# Nanobody substitutions against a gamma-glutamyl-gamma-aminobutyrate hydrolase family protein

The target was a gamma-glutamyl-gamma-aminobutyrate hydrolase family protein from Bacillota.

Target sequence: MTVRIGITCNRVGYENRLSLAYVRAVAAAGAAPLLLPVCRQKGLYRQMLKAVDALLLSGGGDLDAYHFGEEAAPTQGVVQPDRDSMELALVRAALQSKMPLLGICRGAQVLAVAAGGSLYQDLTGRAKVQHQQQAPRNYPIHSVSVSRASLLYRITGARSFRVNSFHHQAIRMPGDGMIVSAVAADGVIEAVELPGPGFALGVQWHPEWLAQDCRHAAAIFAAFSQAAECYRRRKRR

Starting nanobody, numbered sequentially along the chain: QLQLVESGGGLVQAGGSMRLSCAASRNIIDYIVGWHRQAPGKQRELVAKILRDVTDYADSVKGRFTISRDNTKNTVYLQMNSLKVEDTAVYYCAARNLFGTPTYWGQGTQVTVSS

Folding the sequences together gives this model.
């Protein structure tokens, strides 16, 4: 049976929204996308996770700095407090159950913070590479260097490749037990993961916009789908 | 492969100061280096950590302890001020490569704060 990948949503006004790019990338990897709406009811989170074989944390606005022990800087952008609270709780539950996790852009930051990490609230004055690109979403703008010891290297087979970039926050300290899988030329962390037999990977770029044309992006979704299949077989036991 | 040696512990009166050192056997620029402590009968807890120029502290020590490093000596320091009796513990230095090697631990150094 086709594995189910739960994908978190933005809340825009009174609606839950998700870019079709995530849906297309998950479907192309042979998995059924299921949208997980923003929900305040914490008692439902375990049941929502039981419906899926993996959790994909989609991109979006800023994560409120309070979640990593800081006061919000004047540069903090749009925050969705209910989304923040829900996704942090879902990640912690998924980590405990060793459910496969993929965090994209904001989602990578949520993954790191849920594991005890922290963010730079704004890259202005820190970054030496463009991280908020003016080029189209599907155009790779900067390089990343990938650690040979990482799951990301095993997935992509590459030590370096170009990625798109649409973020002003970035991971400052990776979460407990996490390693850095990739960095940009200016040292900005671009990927983090938990080592071991499971799948917990966060990438700062947007592979969902690259998956049709970039082998490294397609490989990420394929590996994530395979991890979901392994997890589904374990939980049926 | 990476060896860590703590020093600087000992006996100090409450309100006093002490500086711990963690000397590494090789360059640690790409390591997350942390100080942990374990009081008798308690679980080991993180006190402070440093990655390059980024520092982070446990709430119980914020404002009193400062972690720093000297890359030319491959050494990380923990400056402990305004010490309290509850800071009494064995303090361990730990280091983990940013890109995915195991965590290396020192042997620990005893800090005893007397009232």
């Amino acid at each position: 049976m086709t594995v189910r990948i739960g994908i978190t949503c933005n809340r825009v006004g009174y609606e839950n929204r998700l870019s079709l790019a995530y849906v297309r990338a998950v479907a192309a990897a042979g998995a059924a996308p299921l949208l997980l709406p923003v929900c305040r009811q914490k008692g439902l989170y375990r049941q929502m996770l039981k419906a899926v074989d993996a959790l994909l944390l989609s991109g979006g606005g800023d994560l409120d700095a309070y979640h990593f022990g800081e006061e919000a800087a004047p540069t903090q952008g749009v925050v969705q407090p209910d989304r923040d609270s829900m996704e942090l709780a879902l990640v912690r539950a998924a980590l405990q159950s060793k459910m496969p996790l993929l965090g994209i852009c904001r989602g990578a930051q949520v993954l790191a913070v849920a594991a005890g990490g922290s963010l730079y609230q704004d890259l202005t004055g820190r970054a030496k590479v463009q991280h908020q690109q003016q080029a189209p979403r599907n155009y790779p703008i900067h390089s990343v260097s990938v650690s040979r010891a990482s799951l990301l290297y095993r997935i992509t087979g590459a030590r370096s490749f170009r990625v798109n970039s649409f973020h002003h926050q970035a991971i400052r300290m990776p979460g407990d037990g996490m390693i850095v899988s990739a960095v940009a030329a200016d040292g900005v962390i671009e990927a983090v993961e938990l080592p071991g037999p499971g799948f917990a990977l966060g990438v700062q770029w947007h592979p969902e916009w690259l998956a049709q044309d970039c082998r490294h992006a397609a490989a990420i979704f394929a590996a994530f789908s395979q991890a979901a299949e392994c997890y589904r077989r374990r939980k049926r036991r | 492969q990476l060896q860590l040696v703590e020093s600087g512990g000992g006996l100090v009166q409450a309100g006093g100061s002490m500086r711990l050192s963690c000397a590494a056997s090789r360059n640690i620029i790409d390591y997350i280096v942390g100080w942990h402590r374990q009081a008798p009968g308690k679980q080991r807890e993180l006190v402070a950590k440093i990655l390059r120029d980024v520092t982070d502290y446990a709430d119980s020590v914020k404002g009193r302890f400062t972690i720093s490093r000297d890359n030319t000596k491959n050494t990380v320091y923990l400056q402990m001020n305004s010490l309290k009796v509850e800071d009494t513990a064995v303090y361990y230095c730990a280091a983990r490569n940013l890109f995915g090697t195991p965590t290396y631990w020192g042997q620990g150094t005893q800090v005893t704060v007397s009232s």

All structures and changes in binding were computed, and none was checked by experiment.

## The binder's CDR loops

The first step, I32R, replaced a branched hydrophobic residue in CDR1 with a long cation. The starting design, which served as the baseline, had no reliable pose, so the partners of I32 were unknown. The substitution was predicted to be damaging and was dropped. The variant could not be placed reliably either, leaving no contacts to explain the result.

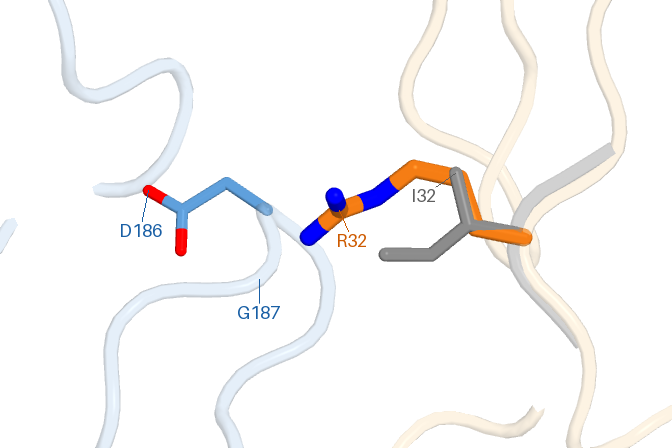
I32R with target D186 and G187, the old binder overlaid on the new pose (old side chain gray, new one orange, target residues blue). In every panel, a dashed line is a polar contact in that particular model; only those that persist from model to model count as bonds in the text.

R96F exchanged a charged CDR3 residue, also without known partners, for an aromatic ring. Predicted affinity was lower, and R96 stayed. The pose remained uncertain.

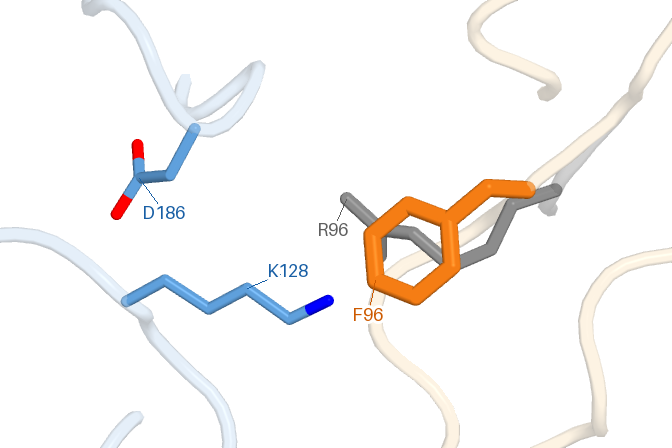
R96F with target K128 and D186, the old binder overlaid on the new pose.

I32Y returned to the unplaced CDR1 isoleucine with an aromatic side chain. It underperformed the baseline in silico. Neither larger replacement had helped here, but without a dependable pose the cause was unclear.

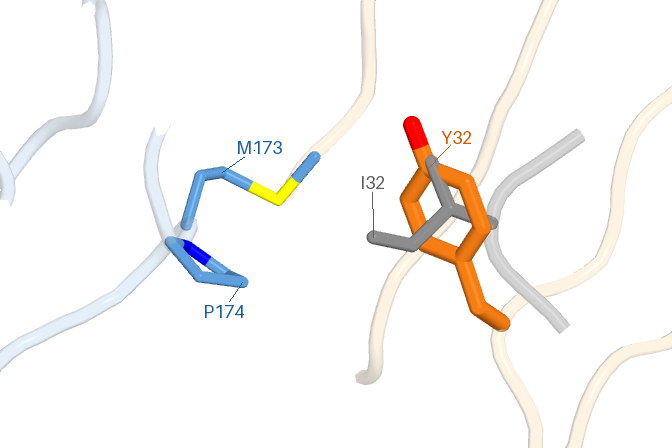
I32Y with target M173 and P174.

In CDR2, L51I moved the branch point of a side chain whose contacts were undetermined. This was predicted to be damaging. No settled pose emerged, although the similar size and hydrophobicity of the two residues suggested that shape mattered.

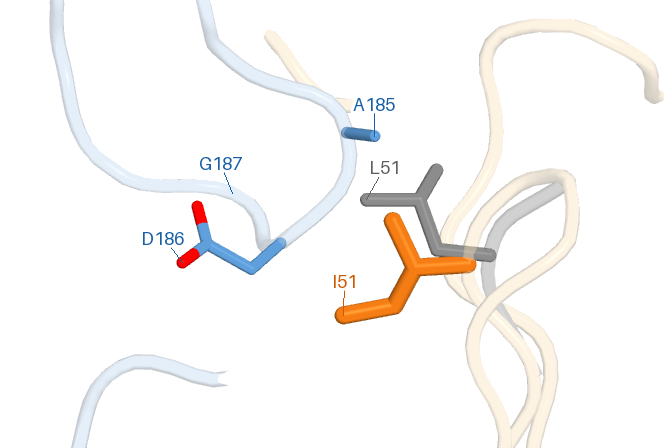
L51I with target A185, D186 and G187, the old binder overlaid on the new pose.

L98H put a polar ring in place of a CDR3 leucine with no assigned partners. Predicted affinity fell, so leucine remained. The model was again too uncertain to supply a reason.

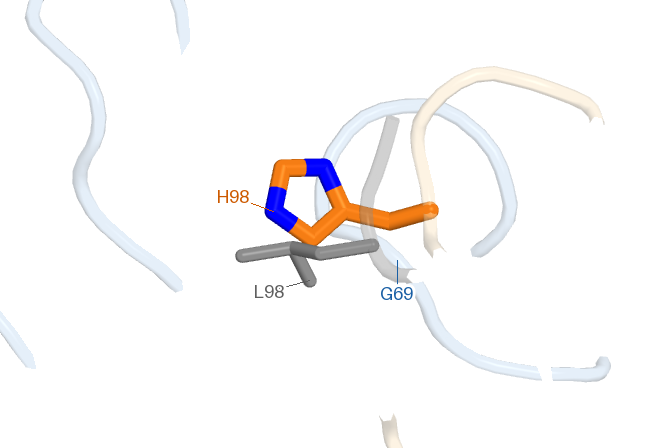
L98H with target G69, the old binder overlaid on the new pose.

F99I swapped the neighbouring aromatic residue, likewise unplaced, for a smaller aliphatic one. It underperformed the starting design in silico and gave no trustworthy contacts to interpret.

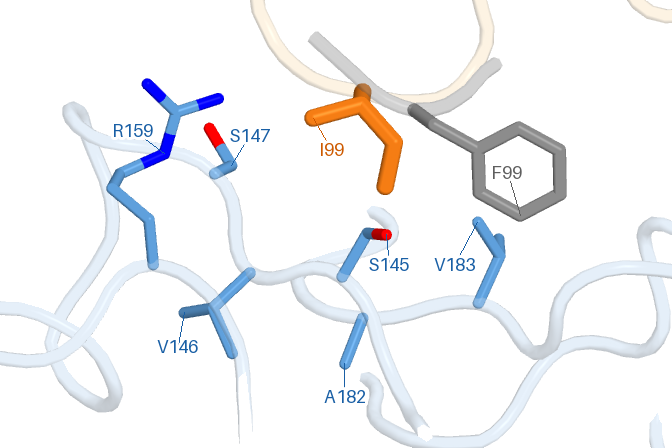
F99I with target residues including S147, A182 and V183, the old binder overlaid on the new pose.

I50T replaced a CDR2 isoleucine of unknown contacts with a smaller, polar residue that also branches at the beta carbon. Predicted affinity was higher, and this variant became the baseline. The binder now had a credible pose, yet T50 made no consistent contact with the target. The effect may have been indirect, perhaps through the conformation of CDR2.

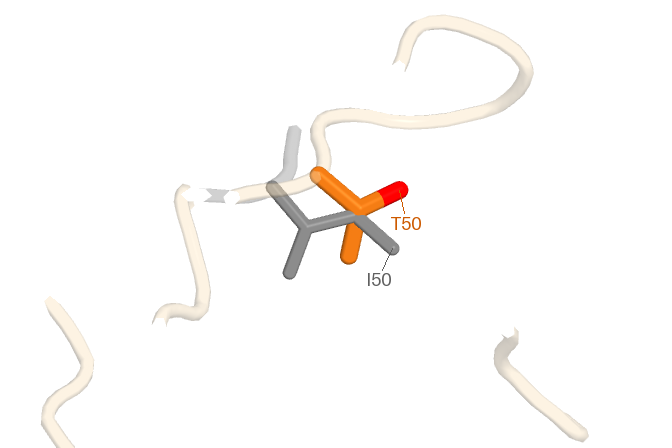
I50T, with no target residue near enough to be drawn.

## Packing contacts of CDR2 and CDR3

On the I50T baseline, L51R introduced a positive charge where the binder's leucine rested against target M173, a strand residue. The substitution was predicted to be severely damaging, and the reliable pose was lost. Arginine probably suited this nonpolar contact poorly. Together with L51I, the result suggested a preference for both the hydrophobicity and the shape of leucine.

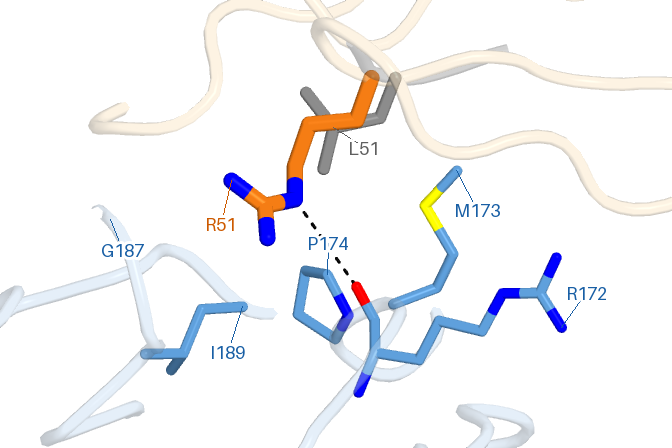
L51R with target residues including R172, M173 and P174.

F99W enlarged the CDR3 ring that lay against target S147, in a loop, and the target strand residues V180 and V183. Predicted affinity was lower than the baseline's. The variant could not be placed with confidence, possibly because the double ring was too bulky for this patch.

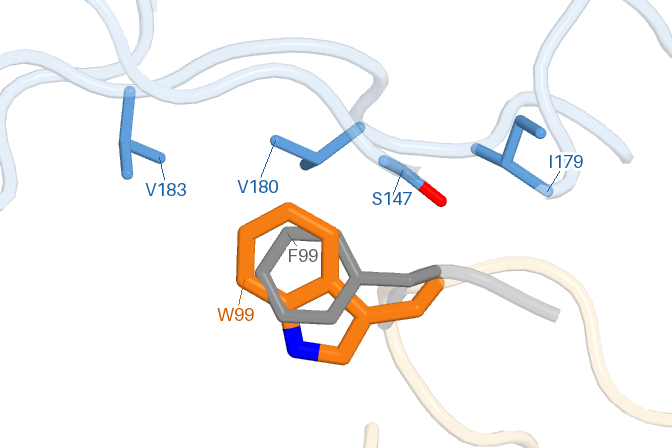
F99W with target S147, I179, V180 and V183.

V54Q put a longer, polar side chain in CDR2, where valine touched target Y120 and R172. It underperformed in silico and was set aside. Its pose was uncertain, but the added length may have been hard to accommodate beside those two large strand residues.

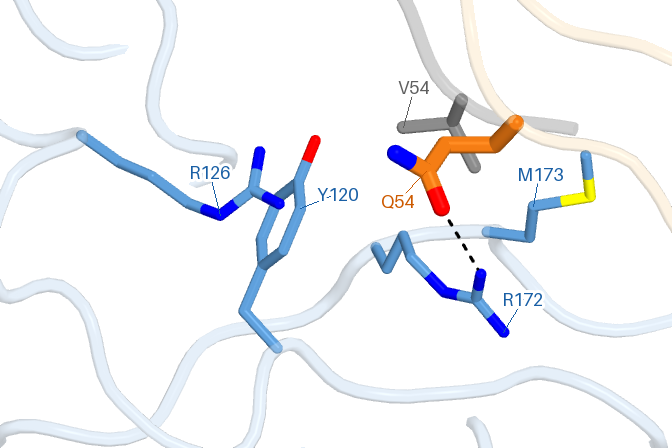
V54Q with target Y120, R126, R172 and M173.

F99Y added a hydroxyl to the ring that contacted target S147, V180 and V183. It was predicted to be tolerated, with about the same standing as the baseline, which kept F99. Tyrosine still met target S147 and V180, though no longer V183. The shared six-membered ring apparently provided most of what the site needed.

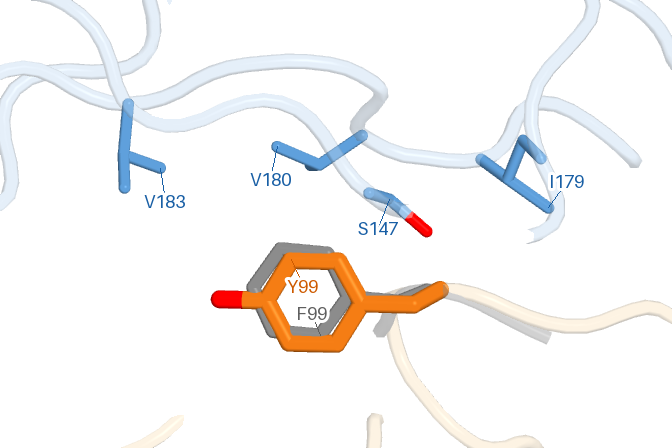
F99Y with target S147, I179, V180 and V183.

F99L took the ring away from the same target patch while keeping a hydrophobic side chain. Predicted affinity was far lower, and the substitution was rejected. No dependable pose remained. As F99I had hinted, hydrophobicity alone seemed insufficient, perhaps because a branched side chain cannot reproduce a broad, flat aromatic face.

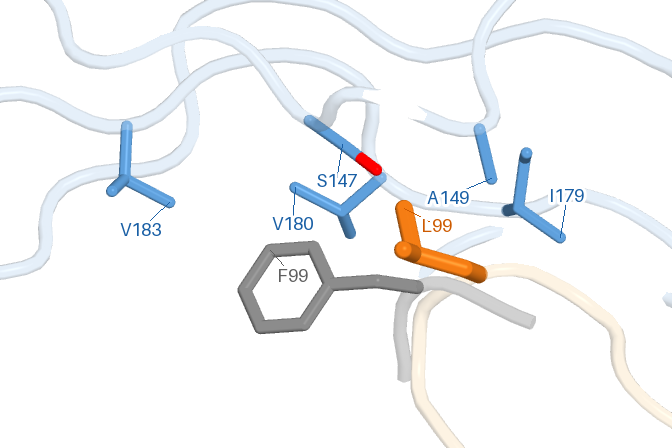
F99L with target residues including S147, V180 and V183, the variant overlaid on the earlier design's pose.

## CDR3 along the target's V180 strand

L98M exchanged a branched side chain for a longer, more flexible one. The binder's L98 had leaned on target P174 and V180 and formed a main-chain hydrogen bond with the backbone of V180. The variant greatly outperformed the baseline in silico, so I50T/L98M was carried forward.

M98 retained the hydrogen bond and the packing with target V180 but gave up the contact with P174. Elsewhere, binder D53 gained a hydrogen bond to target Y120. Methionine may have let the binder settle in a way that also benefited CDR2, while preserving the nonpolar character that histidine lacked. A substitution's effects can thus extend well beyond its own neighbours.

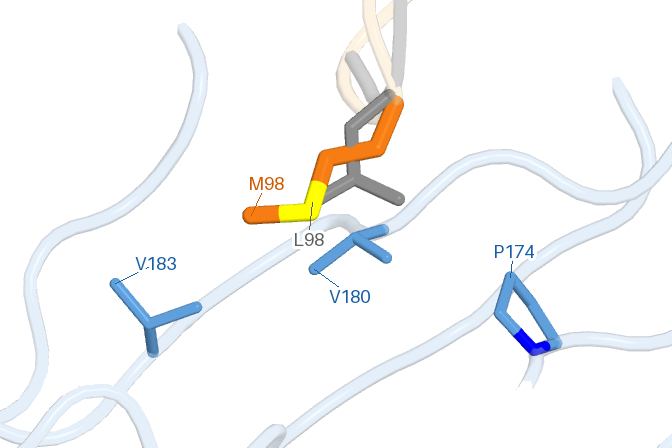
L98M with target P174, V180 and V183.

The next step repeated F99L, now beside M98, with the phenylalanine still lying on target S147, V180 and V183. It was again predicted to be severely damaging, and F99 stayed. The pose became unreliable once more, suggesting that the adjacent methionine could not compensate for the missing ring.

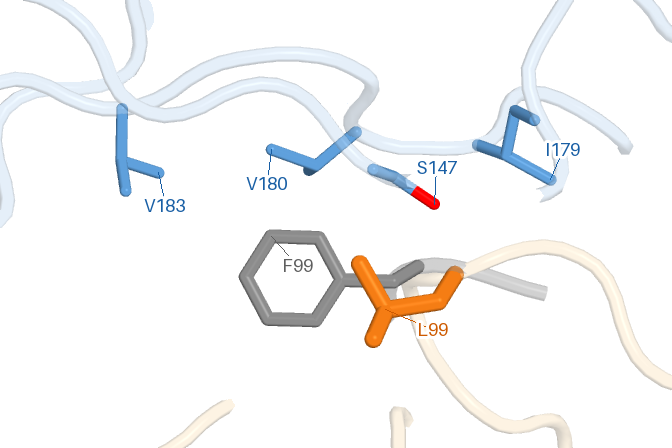
F99L with target S147, I179, V180 and V183.

## CDR2 and the target's R172 to D176 segment

V54A trimmed the valine that touched target Y120 and R172 to a single methyl group. This was predicted to be advantageous, and the baseline became I50T/V54A/L98M. A54 kept the contact with target R172 and lost the one with Y120, while binder L51 gained packing against target P174. The smaller residue probably gave CDR2 room to sit more snugly. That reading also fitted V54Q, since predicted affinity at this position fell with a larger side chain and rose with a smaller one.

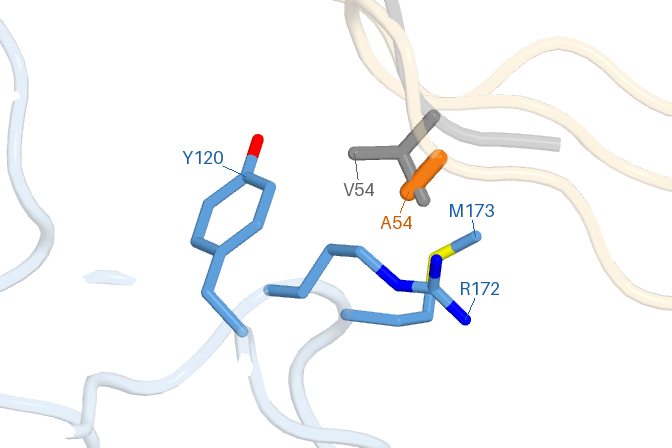
V54A with target Y120, R172 and M173.

K49Y placed a neutral aromatic residue where the binder's lysine lay against target M173 and formed a salt bridge with the target loop residue D176. Predicted affinity dropped sharply, so K49 was retained. The variant had no reliable pose. Lysine offers both a hydrocarbon stem for packing and a charged tip, so the loss likely reflected the missing charge pair, the bulk of the ring, or both.

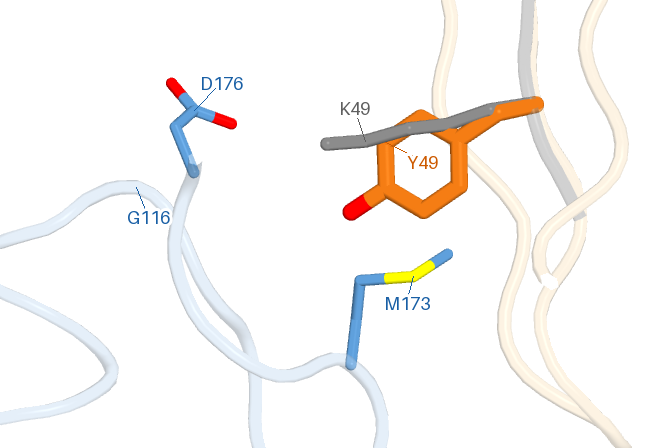
K49Y with target G116, M173 and D176, the variant overlaid on the earlier design's pose.

## The interface as a whole

The best design of the series was I50T/V54A/L98M. It far outperformed the starting design in silico, and its interface was modelled with confidence.

Its sequence: QLQLVESGGGLVQAGGSMRLSCAASRNIIDYIVGWHRQAPGKQRELVAKTLRDATDYADSVKGRFTISRDNTKNTVYLQMNSLKVEDTAVYYCAARNMFGTPTYWGQGTQVTVSS

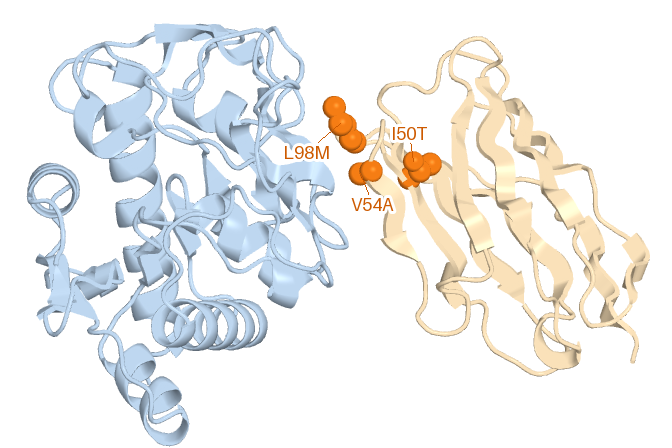
The whole final complex, with the target pale blue, the binder pale orange and the side chains changed by I50T/V54A/L98M as orange spheres.

The predictions favored an interface carried by CDR2 and CDR3. In CDR3, they preferred a flexible, nonpolar methionine at position 98, packed against target V180 and hydrogen-bonded to it through the backbone. Position 99 called for a six-membered aromatic ring, phenylalanine or tyrosine, against target S147 and V180. Binder R96 added a hydrogen bond to the backbone of target M178, which a phenylalanine side chain could not supply.

In CDR2, the predictions favored lysine at 49 to pair with target D176, leucine at 51 against target M173 and P174, and a small residue at 54 beside target R172. Threonine was preferred to isoleucine at 50 despite making no steady contact. Binder R52 hydrogen-bonded to the backbone of target G187, and binder D53 made a hydrogen bond with target Y120 and a salt bridge with target R126, although neither binder position was varied.

The substitutions most strongly disfavored by the predictions were tyrosine at 49, arginine at 51 and leucine at 99, followed by the bulkier glutamine at 54 and tryptophan at 99. I32R, I32Y, L51I, R96F, L98H and F99I were also predicted to be damaging, but were tried only in a binder without a reliable pose, so their structural lessons were less certain.